Mutating a helical minibinder against a ribonuclease P protein

The target is the ribonuclease P protein component from Candidatus Nealsonbacteria: MLPKINRLKKKKDFEHVLKQGRGLKDGFLSLKFAQNGRDSTRFGFVVGRKVSSKAVIRNKIKRRLRELARVRLGEIKKGFDVVVVAGKGAGVENKEATATIFNHLIIKLLN

The starting binder is a 65-residue miniprotein: DEEVFNRIAAAANEKGAAAKKEGREALTDVFVELLAYVEEEYEDSDIYDELRDLVLEIYMDFENQ

Here is the predicted structure of the unmutated complex.
Amino acid sequence: MLPKINRLKKKKDFEHVLKQGRGLKDGFLSLKFAQNGRDSTRFGFVVGRKVSSKAVIRNKIKRRLRELARVRLGEIKKGFDVVVVAGKGAGVENKEATATIFNHLIIKLLN
Amino acid sequence: DEEVFNRIAAAANEKGAAAKKEGREALTDVFVELLAYVEEEYEDSDIYDELRDLVLEIYMDFENQ
């Protein structure tokens, strides 16, 4: 379970990432990240309707992505706000592919 | 309400396409304005998080073009 201190919540924080962030893409995952001036890194996960029209499915995929971030928090650089967007292909059946792509995508954020 | 999602998606795609032609700064400004609009109109609604995510999804689609 990703701790709440590591979750991106406020509208202004999303706006900051859009304005100041760098973009990375690998397969069906994209991310944008920016320095936040804090001691912790925070994640916002977006799973679009093009992945599934069902909210239950989208929330399951969000939970999967939060867990991938949680298990690697100790290896990730501190002080970044990160927005991760899952596109078509991130369905529940692609658990292993999602983990592989997420891990490749965050390499630039590792200590 | 599906009608709200369709209206926001249509506005985001239309404004995003126009702004993309003008550059990254214009694209970002449009989507920052859309995020502000969604918060002001829907921040107390149970669909707010999903509307915010919709705007962010469409933004990233344009960024990745």
């Amino acid at each position: 379970m990703l701790p709440k201190i590591n979750r991106l919540k406020k509208k202004k924080d999303f706006e900051h990432v859009l304005k100041q962030g760098r973009g990375l893409k690998d397969g069906f995952l994209s991310l944008k990240f920016a320095q936040n001036g804090r001691d912790s890194t925070r994640f916002g996960f977006v799973v679009g309707r093009k992945v599934s029209s069902k909210a239950v499915i989208r929330n399951k995929i969000k939970r999967r992505l939060r867990e991938l971030a949680r298990v690697r928090l100790g290896e990730i650089k501190k002080g970044f706000d990160v927005v991760v967007v899952a596109g078509k292909g991130a369905g529940v059946e692609n658990k292993e592919a999602t983990a592989t792509i997420f891990n490749h995508l965050i390499i630039k954020l590792l200590n | 309400d599906e009608e709200v999602f369709n209206r926001i998606a249509a506005a985001a795609n239309e404004k995003g396409a126009a702004a993309k032609k003008e550059g990254r700064e214009a694209l970002t400004d449009v989507f920052v304005e859309l995020l502000a609009y969604v918060e002001e109109e829907y921040e107390d609604s149970d669909i707010y998080d999903e509307l915010r995510d919709l705007v962010l999804e469409i933004y990233m689609d344009f960024e990745n073009q």

The site combines a nonpolar patch, formed by target Phe14, Leu18, Val46 and Val85, with many basic side chains, including Lys11, Lys32, Arg49, Lys50, Arg58 and Lys62. The binder's third helix lays Leu56 and Met60 on the patch and pairs acidic residues with the surrounding charges. Its second helix runs along target Lys11, Glu15, Leu18 and Lys19, while its first reaches target Arg49.

All structures here are computed, and every effect on binding is a judgment drawn from a predicted interface, with nothing measured. Each design is made from, and compared with, the best one so far, called the template.

1. With Glu50→Tyr/Tyr59→Glu, predicted affinity goes sharply down. In the template, binder Glu50 forms a salt bridge with target Arg58, while binder Tyr59 rests on target Leu18 and hydrogen-bonds to Lys32. The mutations remove a charge from the first position and a ring from the second. The variant cannot be placed reliably on the target, and either change could be responsible.

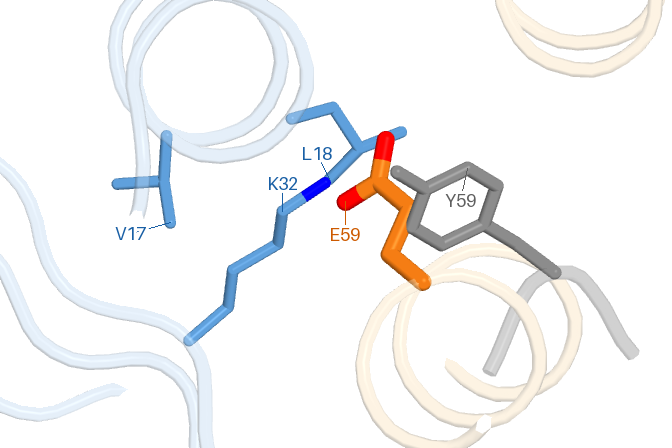
Tyr59→Glu, with the variant laid onto the template's pose near target Val17, Leu18 and Lys32; in close-ups the old side chain is gray, the new one orange and target residues blue. Throughout, dashed lines are the polar contacts of just the one model drawn; only those that persist from model to model count as bonds in the text.

2. For the Asp53→Ser variant, the interface is predicted to bind worse. Binder Asp53 lies against target Val46 and forms a salt bridge with Lys62. Serine, short and neutral, only grazes Val46. Binder Arg52 gains a hydrogen bond to the backbone of target Lys9 and no longer sits close to Lys62, but this apparently does not repay the lost charge pair and packing.

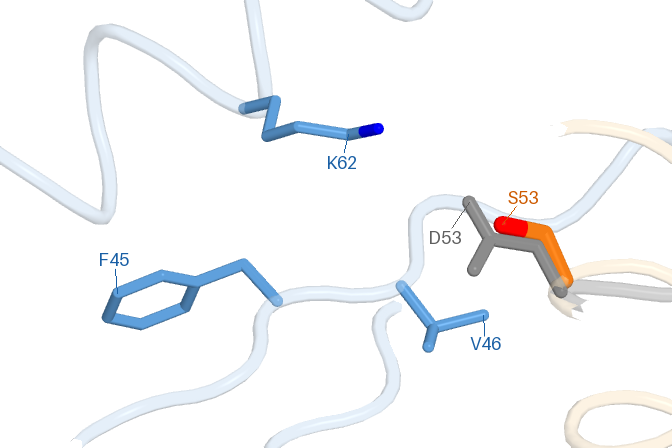
Asp53→Ser beside target Phe45, Val46 and Lys62.

3. Were the binder to take on Leu56→Arg, the expected result would be a loss of binding. Binder Leu56 nestles among target Phe14, Leu18 and Val46. Arginine finds no lasting partner, and the binder adopts a different pose. A charged group is costly to bury, so this patch probably needs a nonpolar side chain.

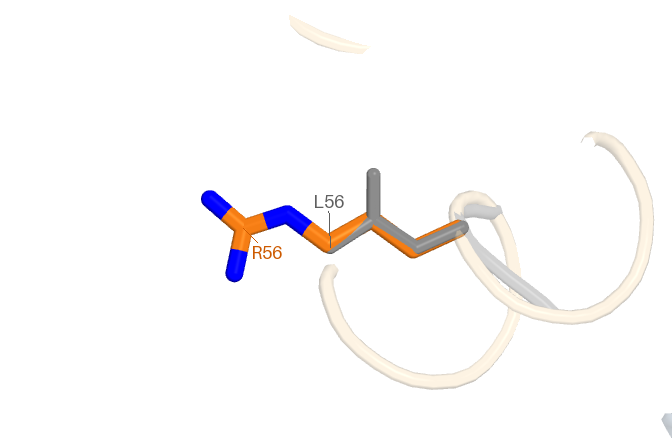
Leu56→Arg, with the old binder laid onto the new pose and no target residue near enough to draw.

4. Swapping in Arg52→Tyr is predicted to leave a much weaker binder. Binder Arg52 leans on target Phe14, although its charge lies near that of Lys62. Tyrosine would remove the repulsion, yet the variant has no dependable pose. A rigid ring may be unable to fit where the flexible arginine does.

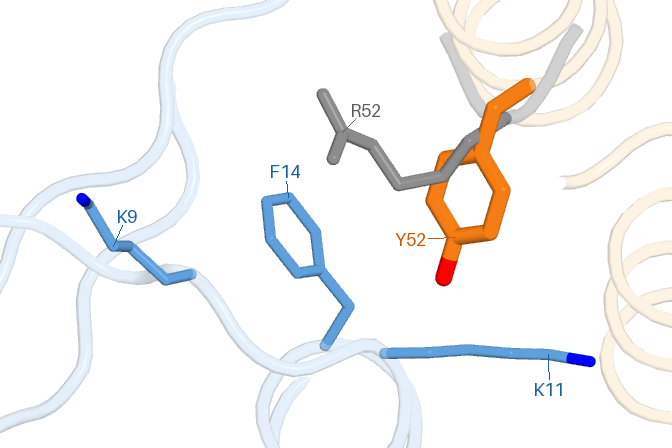
Arg52→Tyr beside target Lys9, Lys11 and Phe14.

5. The Glu39→Leu/Asp53→Arg variant is expected to lose a great deal of affinity. Binder Glu39 and Asp53 form salt bridges with target Lys11 and Lys62, respectively. Both acids are removed, and no convincing complex emerges. Placing arginine opposite Lys62 is a plausible cause, given that even serine is unfavorable there, but the two effects cannot be separated.

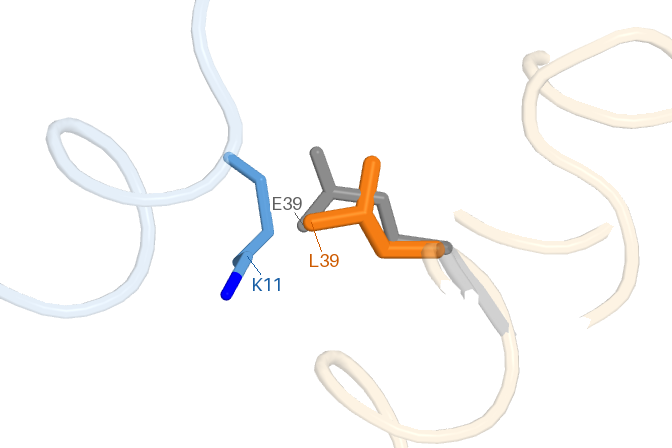
Glu39→Leu near target Lys11, with the variant laid onto the template's pose.

6. With Ala36→Asp, predicted affinity goes up. Binder Ala36 scarcely reaches target Lys11 and Glu15. Aspartate forms a salt bridge with Lys11, while also coming close to the like charge of Glu15. The gain may come from a longer, polar side chain reaching this charged surface, and need not depend on the negative charge itself. This design becomes the template.

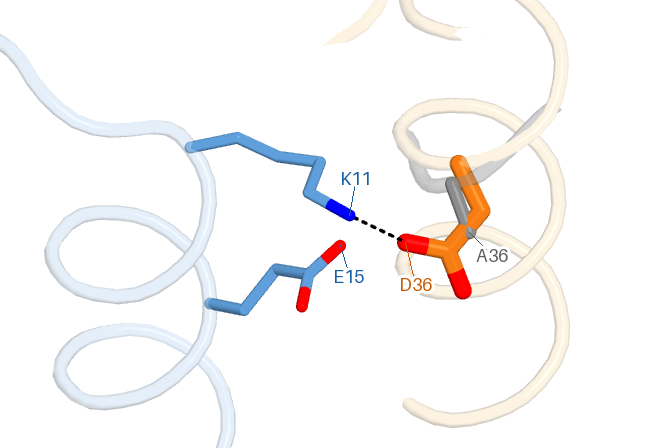
Ala36→Asp beside target Lys11 and Glu15.

7. For the Val32→Leu variant, the modelled interface binds worse. Binder Val32 sits against target Glu15 and Lys19. Leucine keeps these contacts and extends to Lys11. Elsewhere, binder Arg24 and Glu57 gain hydrogen bonds to the backbone of target Leu18 and Arg49, respectively, and binder Met60 meets target Lys32. The added contacts do not explain the decline.

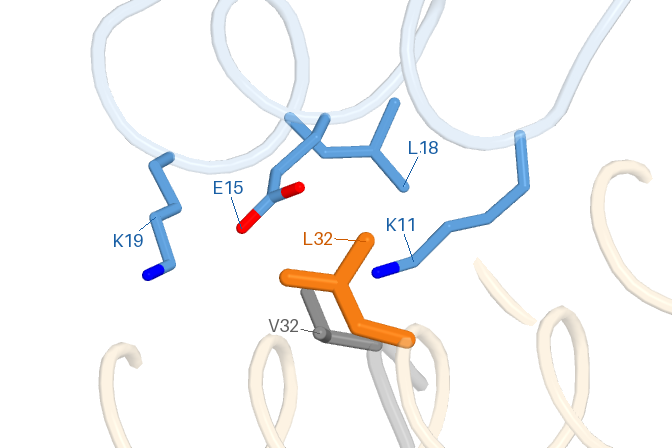
Val32→Leu among target Lys11, Glu15, Leu18 and Lys19.

8. Were the binder to take on Phe5→Tyr/Asp53→Ile, the predicted result would be a large loss of binding. Binder Phe5, which lies against target Arg49, gains a hydroxyl group, while position 53 loses the charge that pairs with target Lys62. The binding mode becomes uncertain. Losing the aspartate again is a likely contributor, although the tyrosine may share the blame.

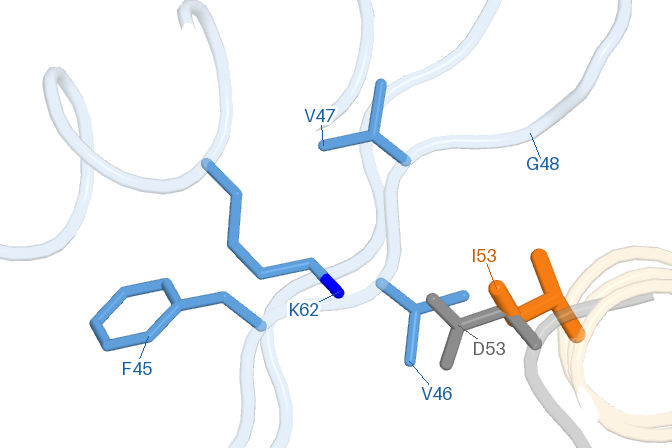
Asp53→Ile beside target Phe45, Val46, Val47, Gly48 and Lys62.

9. Swapping in Phe5→Asp is expected to leave a far weaker binder. An acid might seem a natural partner for target Arg49, but the variant settles into no trustworthy pose. The phenylalanine ring offers the arginine a broad surface and may also help hold the binder's helices together; aspartate is poorly suited to either role.

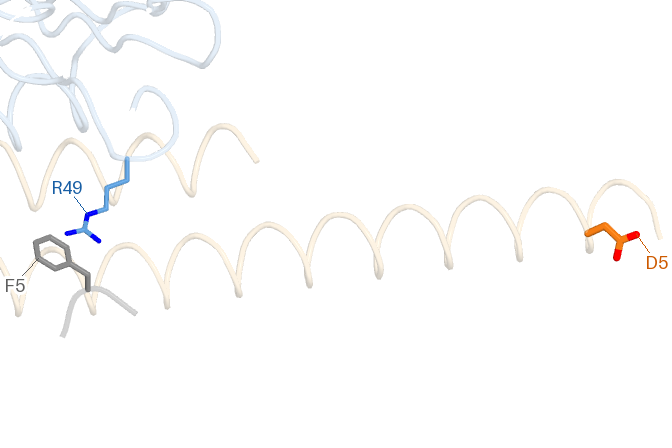
Phe5→Asp near target Arg49, with the variant laid onto the template's pose.

10. The Leu56→Val variant is predicted to lose affinity. Valine still touches target Val46 but falls short of Phe14 and Leu18. Binder Thr28 also leaves target Leu18, and binder Glu57 no longer rests on target Lys50, though a few contacts form elsewhere. Together with design 3, this suggests that position 56 needs both nonpolar character and sufficient reach.

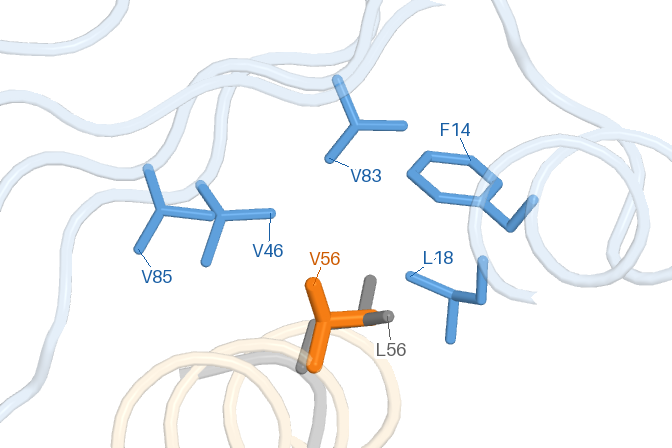
Leu56→Val among target Phe14, Leu18, Val46, Val83 and Val85.

11. With Glu63→Leu, computed affinity drops steeply. Binder Glu63 both lies along target Lys32 and forms a salt bridge with it. Leucine preserves the packing but cannot pair with the charge. The electrostatic partnership therefore appears to be what matters here.

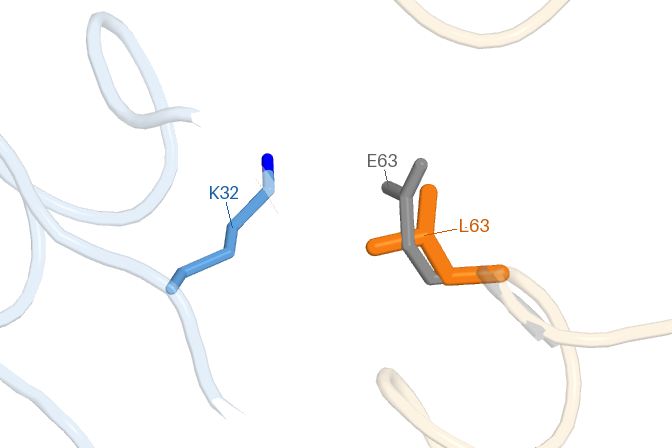
Glu63→Leu beside target Lys32.

12. For the Asp61→Gln variant, the interface is predicted to bind less well. Binder Asp61 forms a salt bridge with target Lys50, which the neutral glutamine only brushes. Binder Glu57 also loses its packing against that lysine, while gaining a hydrogen bond to the backbone of target Arg49. The acid probably helps hold Lys50 against the third helix.

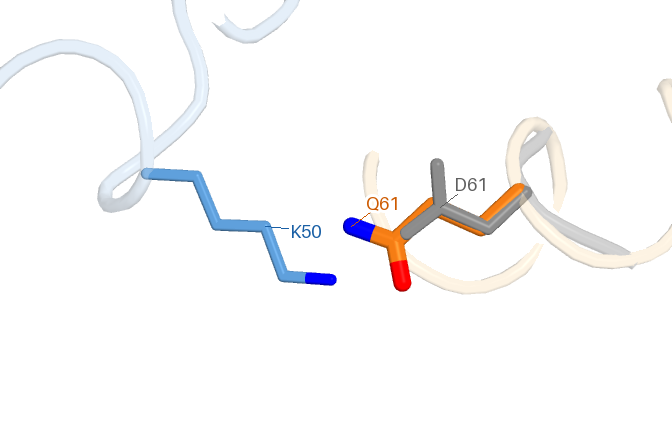
Asp61→Gln beside target Lys50.

13. Were the binder to take on Glu57→Gln/Met60→Phe, the predicted result would be an improvement in binding. Like the glutamate, binder Gln57 lies against target Gly48 and Lys50 and hydrogen-bonds to the Lys50 backbone. It adds a bond to the backbone of Ala86, plausibly because an amide can donate as well as accept. Binder Phe60 retains methionine's contacts with target Ser30 and Val85 and spreads onto Lys32 and Val83. Either mutation may account for the gain, and both pass into the new template.

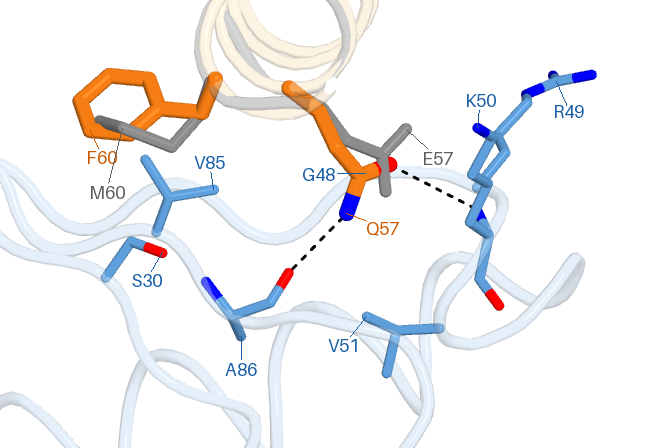
Glu57→Gln/Met60→Phe among target Ser30, Gly48, Arg49, Lys50, Val51, Val85 and Ala86.

14. Swapping in Asp53→Ser/Phe60→Ala is predicted to weaken the binder greatly. The mutations remove both the acid facing target Lys62 and the ring covering the target's strands, and no reliable pose remains. Serine alone costs less in design 2, which hints that the ring matters, although that comparison involves an earlier template.

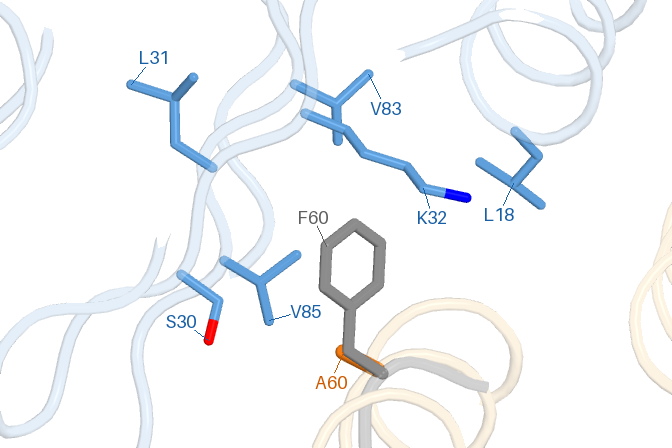
Phe60→Ala, with the variant laid onto the template's pose near target Leu18, Ser30, Leu31, Lys32, Val83 and Val85.

15. The Arg24→Pro variant is expected to keep roughly the affinity of the template. Neither residue makes a persistent contact with the target. Proline often disrupts helices, but this position in the binder's second helix appears to tolerate it. The template retains arginine.

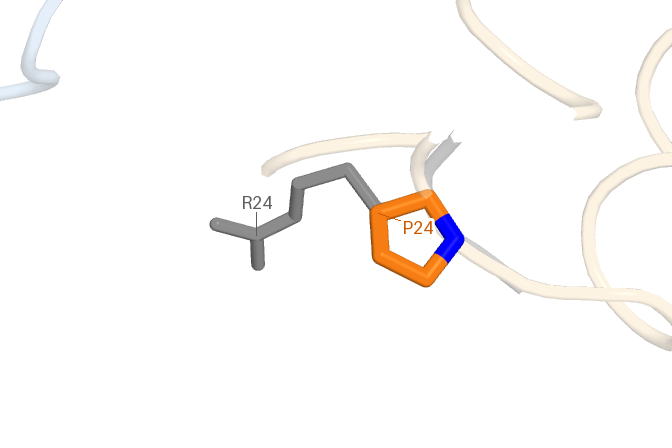
Arg24→Pro, with no target residue near enough to draw.

16. With Val32→Ile, predicted affinity stays about level. Isoleucine meets the same target residues as valine, Glu15 and Lys19. Both side chains branch at the β-carbon, unlike the leucine of design 7, so shape may matter more than size here. Valine stays in the template.

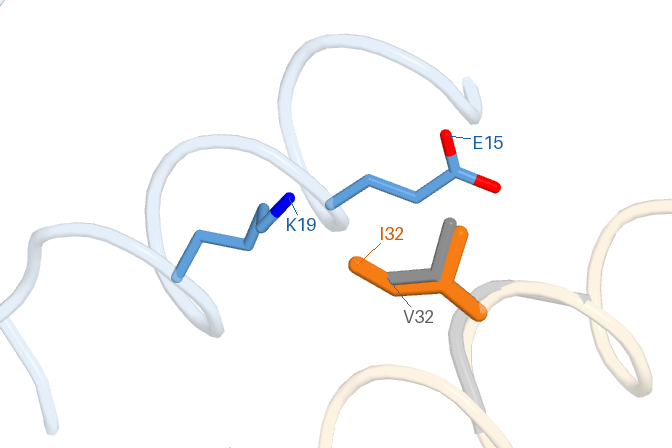
Val32→Ile beside target Glu15 and Lys19.

17. For the Asp36→Lys variant, the modelled interface binds about as well as before. The salt bridge with target Lys11 disappears, as does the repulsion from Glu15, against which the lysine now packs. With oppositely charged target residues on either hand, position 36 seems able to accept either charge. The template keeps aspartate.

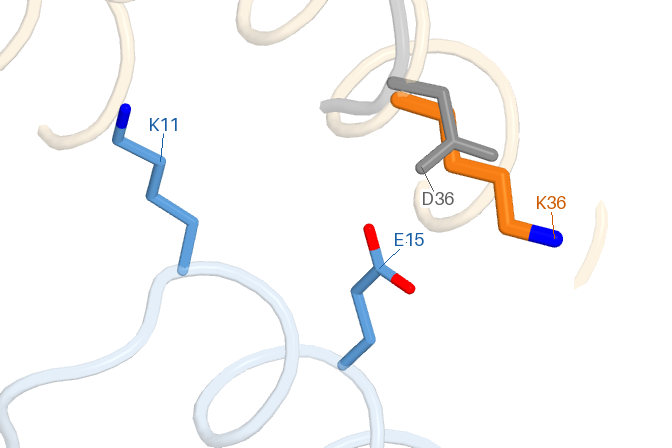
Asp36→Lys beside target Lys11 and Glu15.

18. Were the binder to take on Glu39→His, the expected result would be better binding. Histidine gives up the salt bridge with target Lys11 but still lies against it. Binder Leu35 gains contact with target Glu15, and binder Phe60 with target Leu31. Since binder Asp36 already pairs with Lys11, the glutamate's charge may be dispensable, and a slightly closer fit may explain the gain. The mutation is kept.

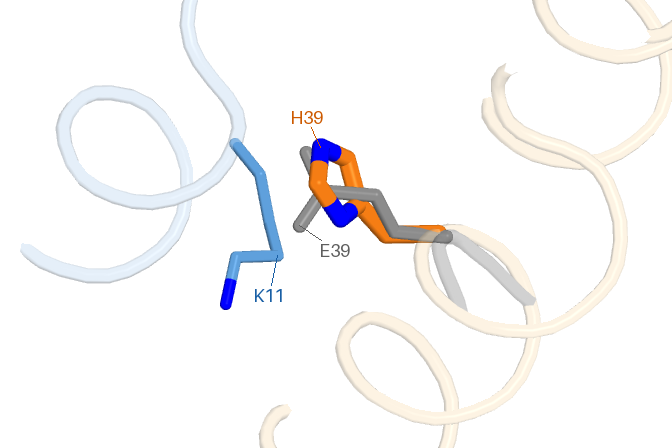
Glu39→His beside target Lys11.

Design 18 is the best overall. It carries Ala36→Asp/Glu39→His/Glu57→Gln/Met60→Phe, has a confidently modelled interface, and is predicted to bind far better than the starting design.

Its sequence is: DEEVFNRIAAAANEKGAAAKKEGREALTDVFVELLDYVHEEYEDSDIYDELRDLVLQIYFDFENQ

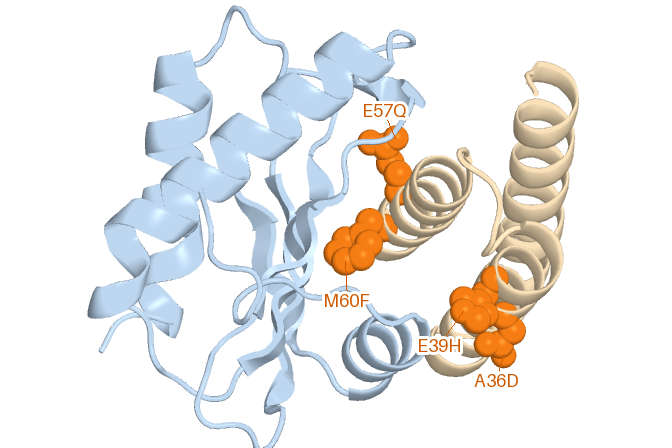
The whole final complex, with the target in pale blue, the binder in pale orange and side chains that differ from the start as orange spheres.

The predictions favor a binder whose third helix covers the target's nonpolar patch and matches the positive charges around it. Binder position 56 suits leucine, which spans target Phe14, Leu18 and Val46; a shorter or charged residue fares worse. Phenylalanine at 60 covers target Val83 and Val85, and glutamine at 57 bonds to the target backbone, though these two are supported only as a pair. Acids are favored at binder positions 53, 61 and 63, facing target Lys62, Lys50 and Lys32. Binder Phe5 and Arg52 are best retained, as are Glu50 and Tyr59 on the evidence of their joint replacement.

The second helix allows more freedom. The predictions favor valine or isoleucine over leucine at 32, aspartate or lysine at 36, and histidine at 39 alongside Asp36, while position 24 accepts even proline. The changes to avoid are neutralizing the third helix's salt bridges, shrinking the side chains on the nonpolar patch, and trading a packed ring for an acid merely because a basic target residue lies nearby.